The target was a 2Fe-2S ferredoxin from Cyanobacteriota: MPEIEGDRTNSDPQPPCILVCQYQSCLRNGAAEVLEAFEAAAVPGITVQASGCQGQCSIGPTVRITPEEIWYCRVKPTDVQLIVEQHLQGGKPVDALLNPRIHVRFYY

The starting antibody Fv, numbered sequentially along each chain, was: VH: QVQLKQSGPGLVQPSQSLSITCTVSGFSLTSSHVHWVRQSPGKGLEWLGVIDHDGSTEYNTPFTSRLSINKDNSKSQVFFKMNSLQSNDTAIYYCARLGQDYHDSNDYWGQGTLVTVSA VL: DILLTQSPVILSVSPGERVSFSCRASQSVYKVLHWYQQRTNGSPRLLIKYASKLVDGIPSRFSGSGSGTDFTLSINSVESEDIADYYCQQMKGDSNTFGAGTKLELK

The predicted pose of the binder on its target:
Amino acid sequence: MPEIEGDRTNSDPQPPCILVCQYQSCLRNGAAEVLEAFEAAAVPGITVQASGCQGQCSIGPTVRITPEEIWYCRVKPTDVQLIVEQHLQGGKPVDALLNPRIHVRFYY
Amino acid sequence: QVQLKQSGPGLVQPSQSLSITCTVSGFSLTSSHVHWVRQSPGKGLEWLGVIDHDGSTEYNTPFTSRLSINKDNSKSQVFFKMNSLQSNDTAIYYCARLGQDYHDSNDYWGQGTLVTVSA
Amino acid sequence: DILLTQSPVILSVSPGERVSFSCRASQSVYKVLHWYQQRTNGSPRLLIKYASKLVDGIPSRFSGSGSGTDFTLSINSVESEDIADYYCQQMKGDSNTFGAGTKLELK
Repeated sequence: MPEIEGDRTNSDPQPPCILVCQYQSCLRNGAAEVLEAFEAAAVPGITVQASGCQGQCSIGPTVRITPEEIWYCRVKPTDVQLIVEQHLQGGKPVDALLNPRIHVRFYY
Repeated sequence: QVQLKQSGPGLVQPSQSLSITCTVSGFSLTSSHVHWVRQSPGKGLEWLGVIDHDGSTEYNTPFTSRLSINKDNSKSQVFFKMNSLQSNDTAIYYCARLGQDYHDSNDYWGQGTLVTVSA
Repeated sequence: DILLTQSPVILSVSPGERVSFSCRASQSVYKVLHWYQQRTNGSPRLLIKYASKLVDGIPSRFSGSGSGTDFTLSINSVESEDIADYYCQQMKGDSNTFGAGTKLELK
């Protein structure tokens, strides 16, 4: 049996996850360093995973927060601390990094 | 099911061109990347290049001057062309979906095309 | 190009033994390293992607670990169907590269 962290109360919905695209165009723009920076931040209760292409390669690196479904674009390693502090610990997505193809038009 | 079928084996004279057609089924070329890999006894597995879902291409550095990959999405076909073949290009050539596309799925490989370049 | 060095060249084991395959990269590939199995006369088959993610349909006796330059594929208890060549592949660099492979054989 896989080991499950015992302080999590929500086992039916997907556990929180940071997906960092590791496909070629995202890697060309620093996605490996972005993934490493999220792993180093070690946010409690949130896993970090590499993903394949998520269809947003032209504005990569793509970072997707699940199950909340917040999609960030053009994420640099230097953006990771802001995402961790403001969004993942503080609860407020980082508006400047939101993927405009996914988010902006539905909040007017 | 997902399937990649390649055009058959070939005997190629030195300095001539190789053309292989990879016909796919069970998935769309607009949502997948198709890679080309060859395998030879002397050099093992070599990645040759890729055509992405949006039609952009990337080629392994030694092949950039002589390799061309194109596709026709409506016909579900990927076209591999390599010029100026020499005897050390003798290999089995594969087209493959390597599992880094939208679906994040398993890999699927063509059956391989044995290409022999006569000495 | 990023060179991948696989060791050993041949692993000879008895059924039921644990076995490990090593892949070392000449520079960091972070976790962008994949493992393939190839049986005689077969096409390669992906086992592990991104260093440690087991591919759907691959038996749980397979596992992968590592990051940066040093990577390991493990088979917890070798079965006869595991007799094959095993390759690592990096996809971090400008050109993707494969290791030369490790042959697994039964004693």

All structures and binding changes described here were computed, and none was measured experimentally.

The first mutant, VH Glu58→Asp/VL Tyr50→Asp, was a poorer predicted binder than the starting design. Glu58, in CDR-H2, had formed a salt bridge with target Arg28. Tyr50, in CDR-L2, had packed against target Gln22, Ala50 and Ser51 and hydrogen-bonded to the Ser51 backbone. The mutant could not be placed reliably, but aspartate has neither glutamate's reach nor tyrosine's broad ring, and either loss might have mattered.

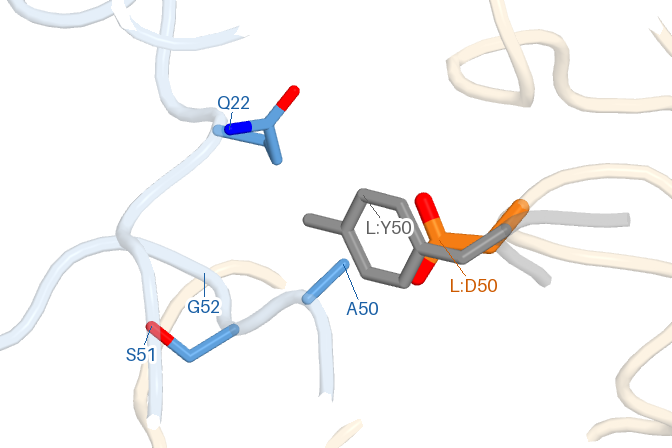
VL Tyr50→Asp beside target Gln22, Ala50, Ser51 and Gly52, with the old side chain gray, the new one orange and the target blue. These views use one predicted model apiece and draw its polar contacts as dashes; the text follows the consensus of the predictions, so the two can differ.

Predicted binding was reduced with VH Asp52→Tyr/VL Tyr30→His. Asp52, in CDR-H2, had packed against and hydrogen-bonded to target Tyr23. Tyr30, in CDR-L1, had covered helical target residues Ala32, Glu33 and Glu36, with a hydrogen bond to Glu33. The mutant's placement was uncertain; tyrosine may have crowded the first site, or histidine underfilled the second.

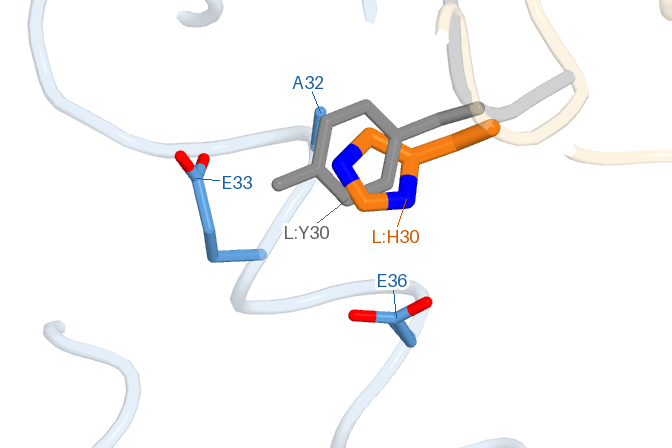
VL Tyr30→His, superimposed on the earlier pose, with target Ala32, Glu33 and Glu36.

VH Glu58→Asp/VL Lys31→Gln was computed to be unfavorable. Both positions had supplied salt bridges, Glu58 to target Arg28 and Lys31, in CDR-L1, to target Glu39. No dependable pose emerged, but shortening one partner and neutralizing the other plausibly weakened these charge pairs.

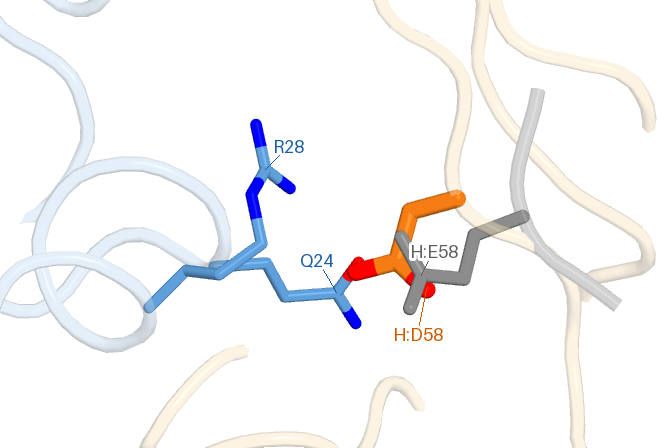
VH Glu58→Asp with target Gln24 and Arg28.

The predicted effect of VH Asp104→Gln was negative. This CDR-H3 aspartate had only grazed target Gly52, and the mutant had no well-defined binding mode, so the contacts did not explain the cost of removing its charge.

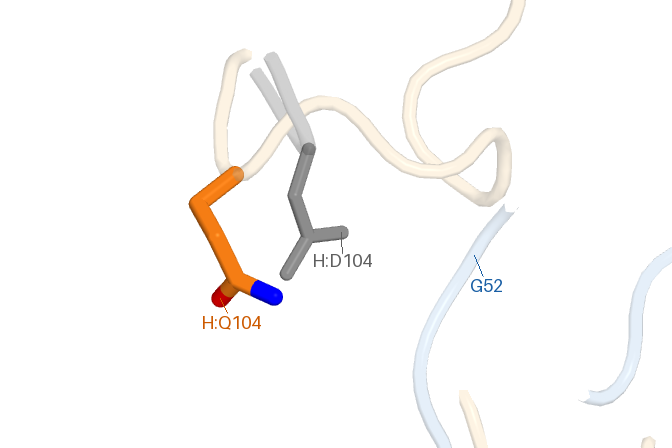
VH Asp104→Gln, overlaid on the earlier pose, near target Gly52.

VL Met91→Thr was predicted to be helpful, and this mutant replaced the starting design as the current lead. Both side chains at this CDR-L3 position made only glancing contact with target Gln24 and Leu27. The compact threonine may have suited the loop better than flexible methionine, although the contacts revealed no cause.

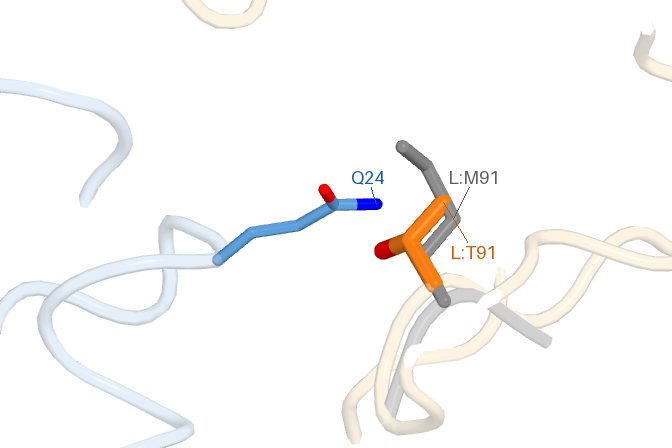
VL Met91→Thr beside target Gln24.

VH His103→Ala gave a much poorer predicted binder than the current lead. His103 had made no persistent contact with the target, yet the mutant could not be positioned with confidence. The ring may have helped to shape CDR-H3.

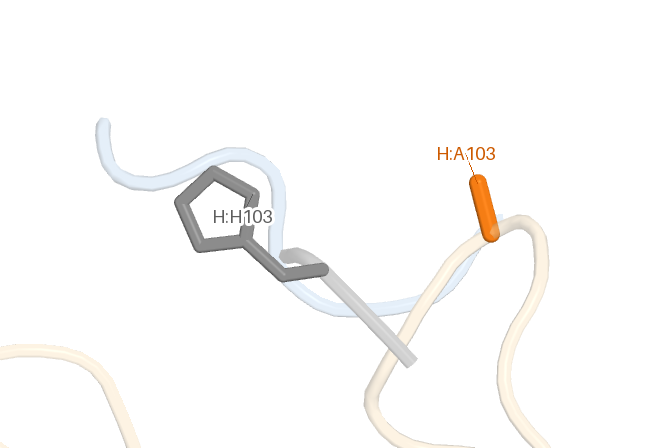
VH His103→Ala, superimposed on the earlier pose, with no target residue close enough to draw.

VH Asp104→Gln, now made alongside VL Thr91, was computed to be strongly unfavorable. The aspartate had no lasting target contact in the current lead, and the mutant's pose was again unresolved. Any explanation was probably indirect, perhaps involving loop conformation.

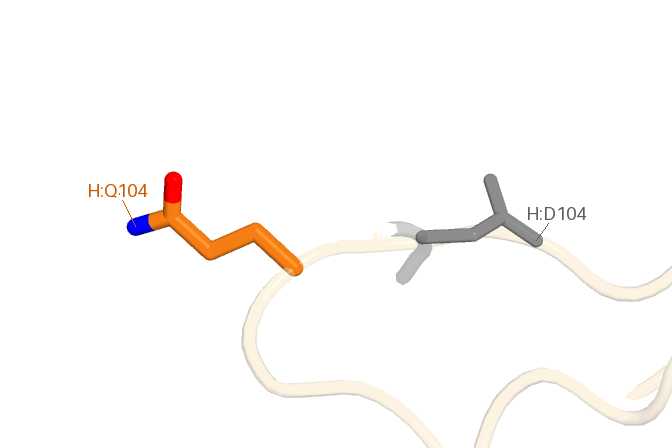
VH Asp104→Gln, overlaid on the earlier pose, with no target residue within drawing range.

With VH His33→Val/His35→Ile, predicted binding was greatly reduced. In CDR-H1, His33 had packed against target loop residues Tyr23 and Cys53, while His35 had brushed Tyr23. Branched aliphatic side chains offer neither flat faces nor hydrogen bonding, which might explain why no convincing pose was found.

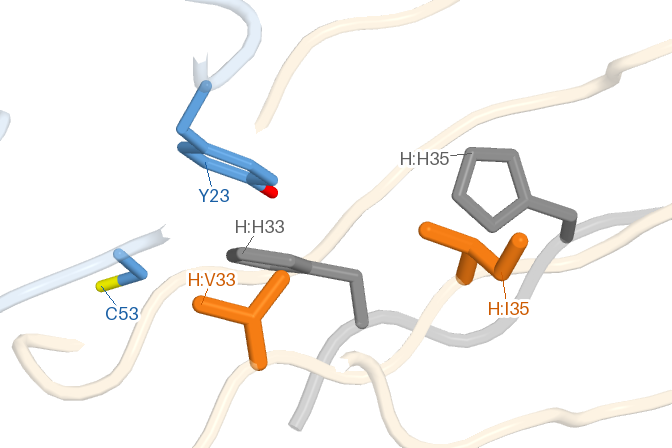
VH His33→Val/His35→Ile with target Tyr23 and Cys53.

VH Val50→Thr was predicted to be very harmful. This CDR-H2 valine had made only marginal contact with target Tyr23, and the mutant's placement was unreliable. Threonine is nearly the same shape, so its hydroxyl may have been poorly tolerated in a nonpolar environment.

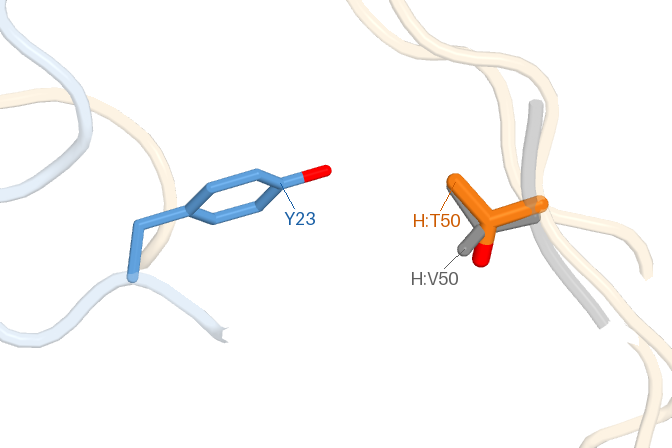
VH Val50→Thr next to target Tyr23.

For VH Asp52→Leu/Tyr102→Trp, the predicted effect was strongly negative. Asp52 had hydrogen-bonded to target Tyr23, and Tyr102, in CDR-H3, had rested against target Gln54. Leucine cannot make that bond, and tryptophan needs more room, but without a trustworthy pose or single mutants neither could be singled out.

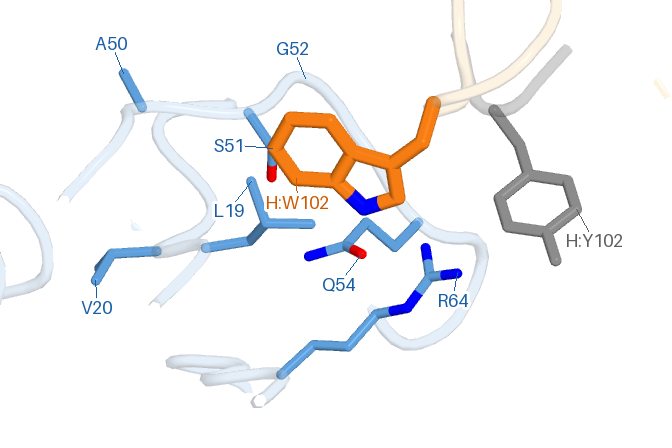
VH Tyr102→Trp, superimposed on the earlier pose, among target Leu19, Val20, Ala50, Ser51, Gly52, Gln54 and Arg64.

VL Lys92→Tyr/Asp94→Asn improved predicted binding, and both CDR-L3 changes entered the current lead. Lys92 had packed against target Ala32, whereas Tyr92 also reached Leu27. Asp94 had lightly touched target Gln24 and Arg28, and Asn94 touched only Gln24. An aromatic ring on a nonpolar helical patch offered a plausible explanation, though the two changes were never separated.

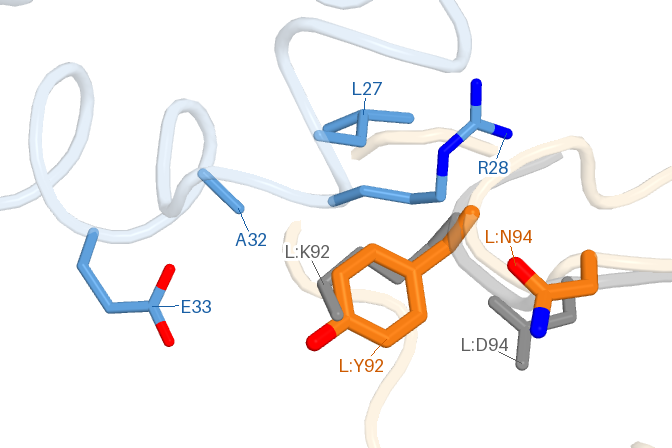
VL Lys92→Tyr/Asp94→Asn with target Leu27, Arg28, Ala32 and Glu33.

The mutant VH Asp104→Gln/VL Lys53→Gln was a better predicted binder and became the current lead. In CDR-L2, Lys53 had only skimmed target strand residues Gln49 and Ala50. Gln53 packed against Gln49 and hydrogen-bonded to the Ala50 backbone, an interaction well suited to an amide. VH Asp104 had grazed target residues 50–52, while Gln104 made no stable contact.

The pose also shifted. VH Asp101 took over packing on target Tyr23 from VH Gln100, and its backbone bonded to that of target Cys53 in place of VH Gln100 and Tyr102. VH His103 gained contact with target Leu19. Because Asp104→Gln alone had twice been predicted to be harmful, Gln53 seemed the likelier contributor, but it was never tested alone and the pair may have acted together.

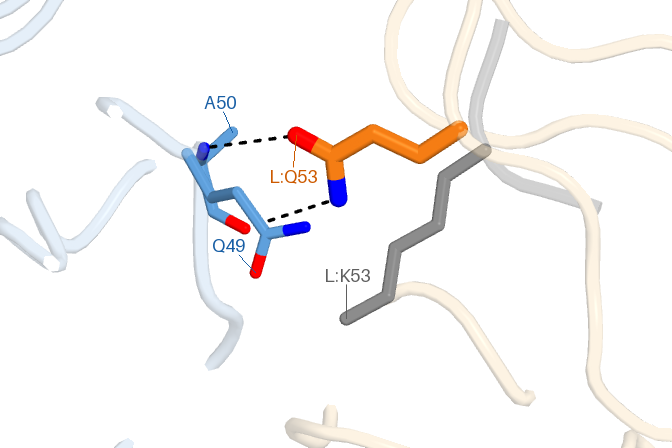
VL Lys53→Gln with target Gln49 and Ala50.

VH His33→Met/Asp52→Val was computed to be highly unfavorable. Met33 preserved packing against target Tyr23 and Cys53, but Val52 lost the hydrogen bond and most of the contact with Tyr23. The VH Glu58 salt bridge to target Arg28 and VH Asp101 packing on Tyr23 also disappeared. New hydrogen bonds from VH Gln100, VL Tyr50 and VL Thr91 to target Gly52, Ser51 and Gln24, respectively, apparently did not compensate.

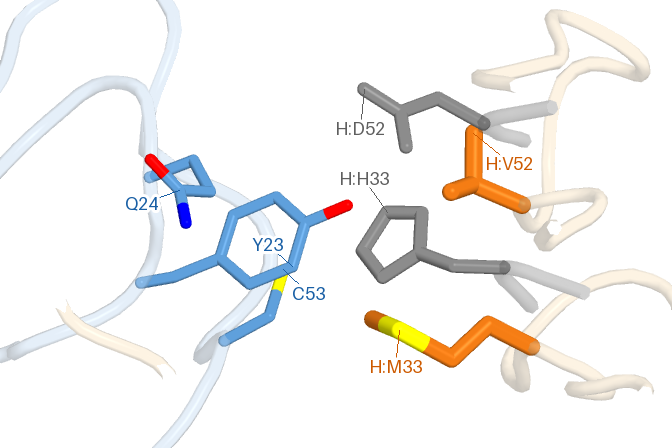
VH His33→Met/Asp52→Val with target Tyr23, Gln24 and Cys53.

Predicted binding was reduced by VH His33→Phe. Phenylalanine retained the packing on target Tyr23 and Cys53 and added contact with target Ile4, so lost contacts were not the explanation. Histidine's smaller, polar ring may simply have fitted this site better.

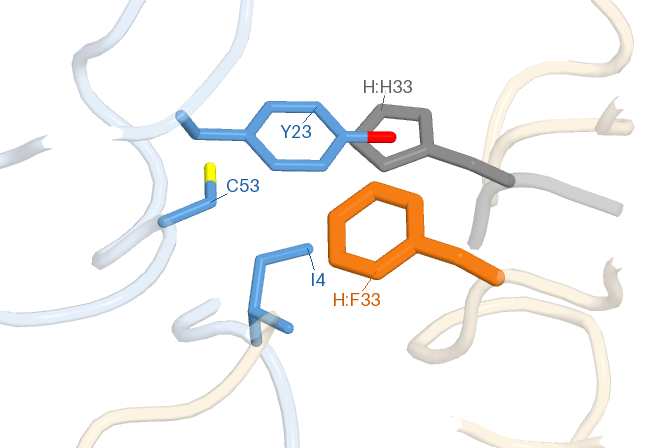
VH His33→Phe with target Ile4, Tyr23 and Cys53.

VH Thr57→Leu/VL Thr91→Met had a negative predicted effect. Neither residue at CDR-H2 position 57 engaged the target consistently, both at VL 91 merely brushed target Leu27, and VL Tyr50 gained a bond to the target Ser51 backbone. These contacts did not account for the result. It agreed with the earlier preference for Thr91, although Leu57 could have contributed.

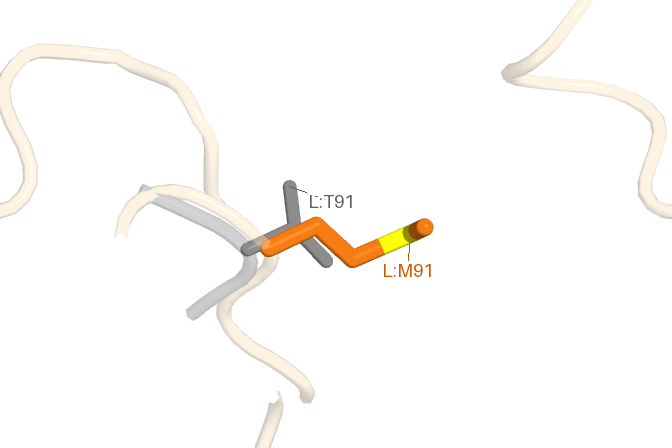
VL Thr91→Met, with no target residue near enough to show.

VL Tyr30→Val was predicted to be severely harmful. Tyr30 had lain across target Ala32, Glu33 and Glu36, and the mutant had no credible pose. Valine was probably too short to span this helical surface.

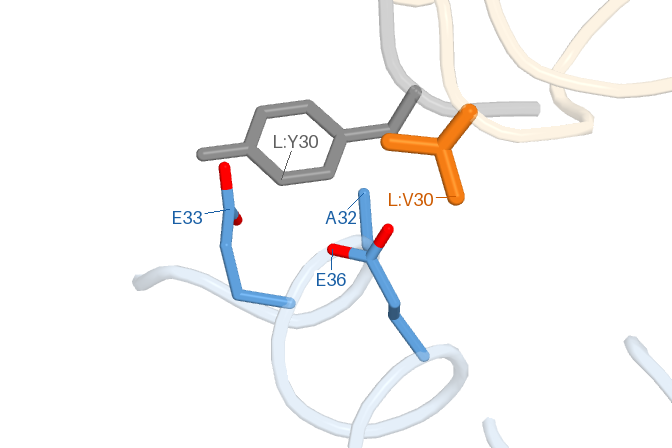
VL Tyr30→Val, overlaid on the earlier pose, with target Ala32, Glu33 and Glu36.

The best design overall carried VH Asp104→Gln and VL Lys53→Gln/Met91→Thr/Lys92→Tyr/Asp94→Asn. It was a far better predicted binder than the starting design, with a moderately confident modelled interface.

Its sequence was: VH: QVQLKQSGPGLVQPSQSLSITCTVSGFSLTSSHVHWVRQSPGKGLEWLGVIDHDGSTEYNTPFTSRLSINKDNSKSQVFFKMNSLQSNDTAIYYCARLGQDYHQSNDYWGQGTLVTVSA VL: DILLTQSPVILSVSPGERVSFSCRASQSVYKVLHWYQQRTNGSPRLLIKYASQLVDGIPSRFSGSGSGTDFTLSINSVESEDIADYYCQQTYGNSNTFGAGTKLELK

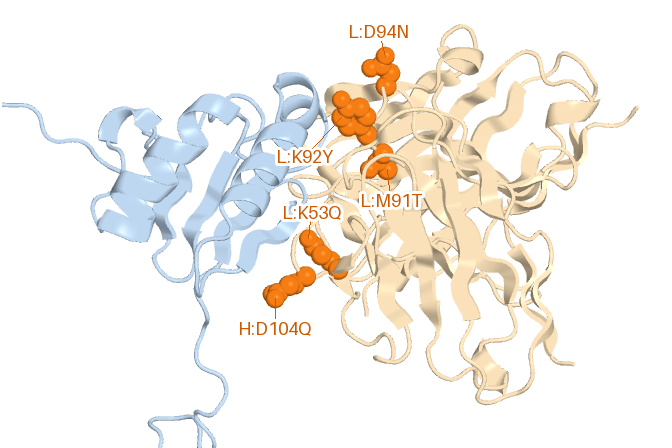
The final complex, with the target pale blue, the binder pale orange and side chains that differ from the start shown as orange spheres.

Overall, the predictions favored a binder that engaged the target's loops, helices and strands together. At target Tyr23 and Cys53, they favored a small polar ring at VH 33 and a hydrogen-bonding aspartate at VH 52, with the CDR-H3 backbone bonded to Cys53. On the helices, they favored tyrosines at VL 30 and 92 and charged partners for target Arg28 and Glu39, supplied by VH Glu58 and VL Lys31. Along the strand, the preferred design placed VL Tyr50 against target Ala50 and Ser51, and the VL Gln53 amide at the Ala50 backbone. Some of these preferences rested only on paired changes.

The predictions argued against nonpolar replacements at VH 33 and 52, smaller residues at either VL Tyr30 or Tyr50, and shortened or neutralized salt-bridge partners. They also favored keeping VH Val50, VH His103 and VL Thr91, and avoiding VH Asp104→Gln on its own, even though these positions had made little direct contact when they were changed.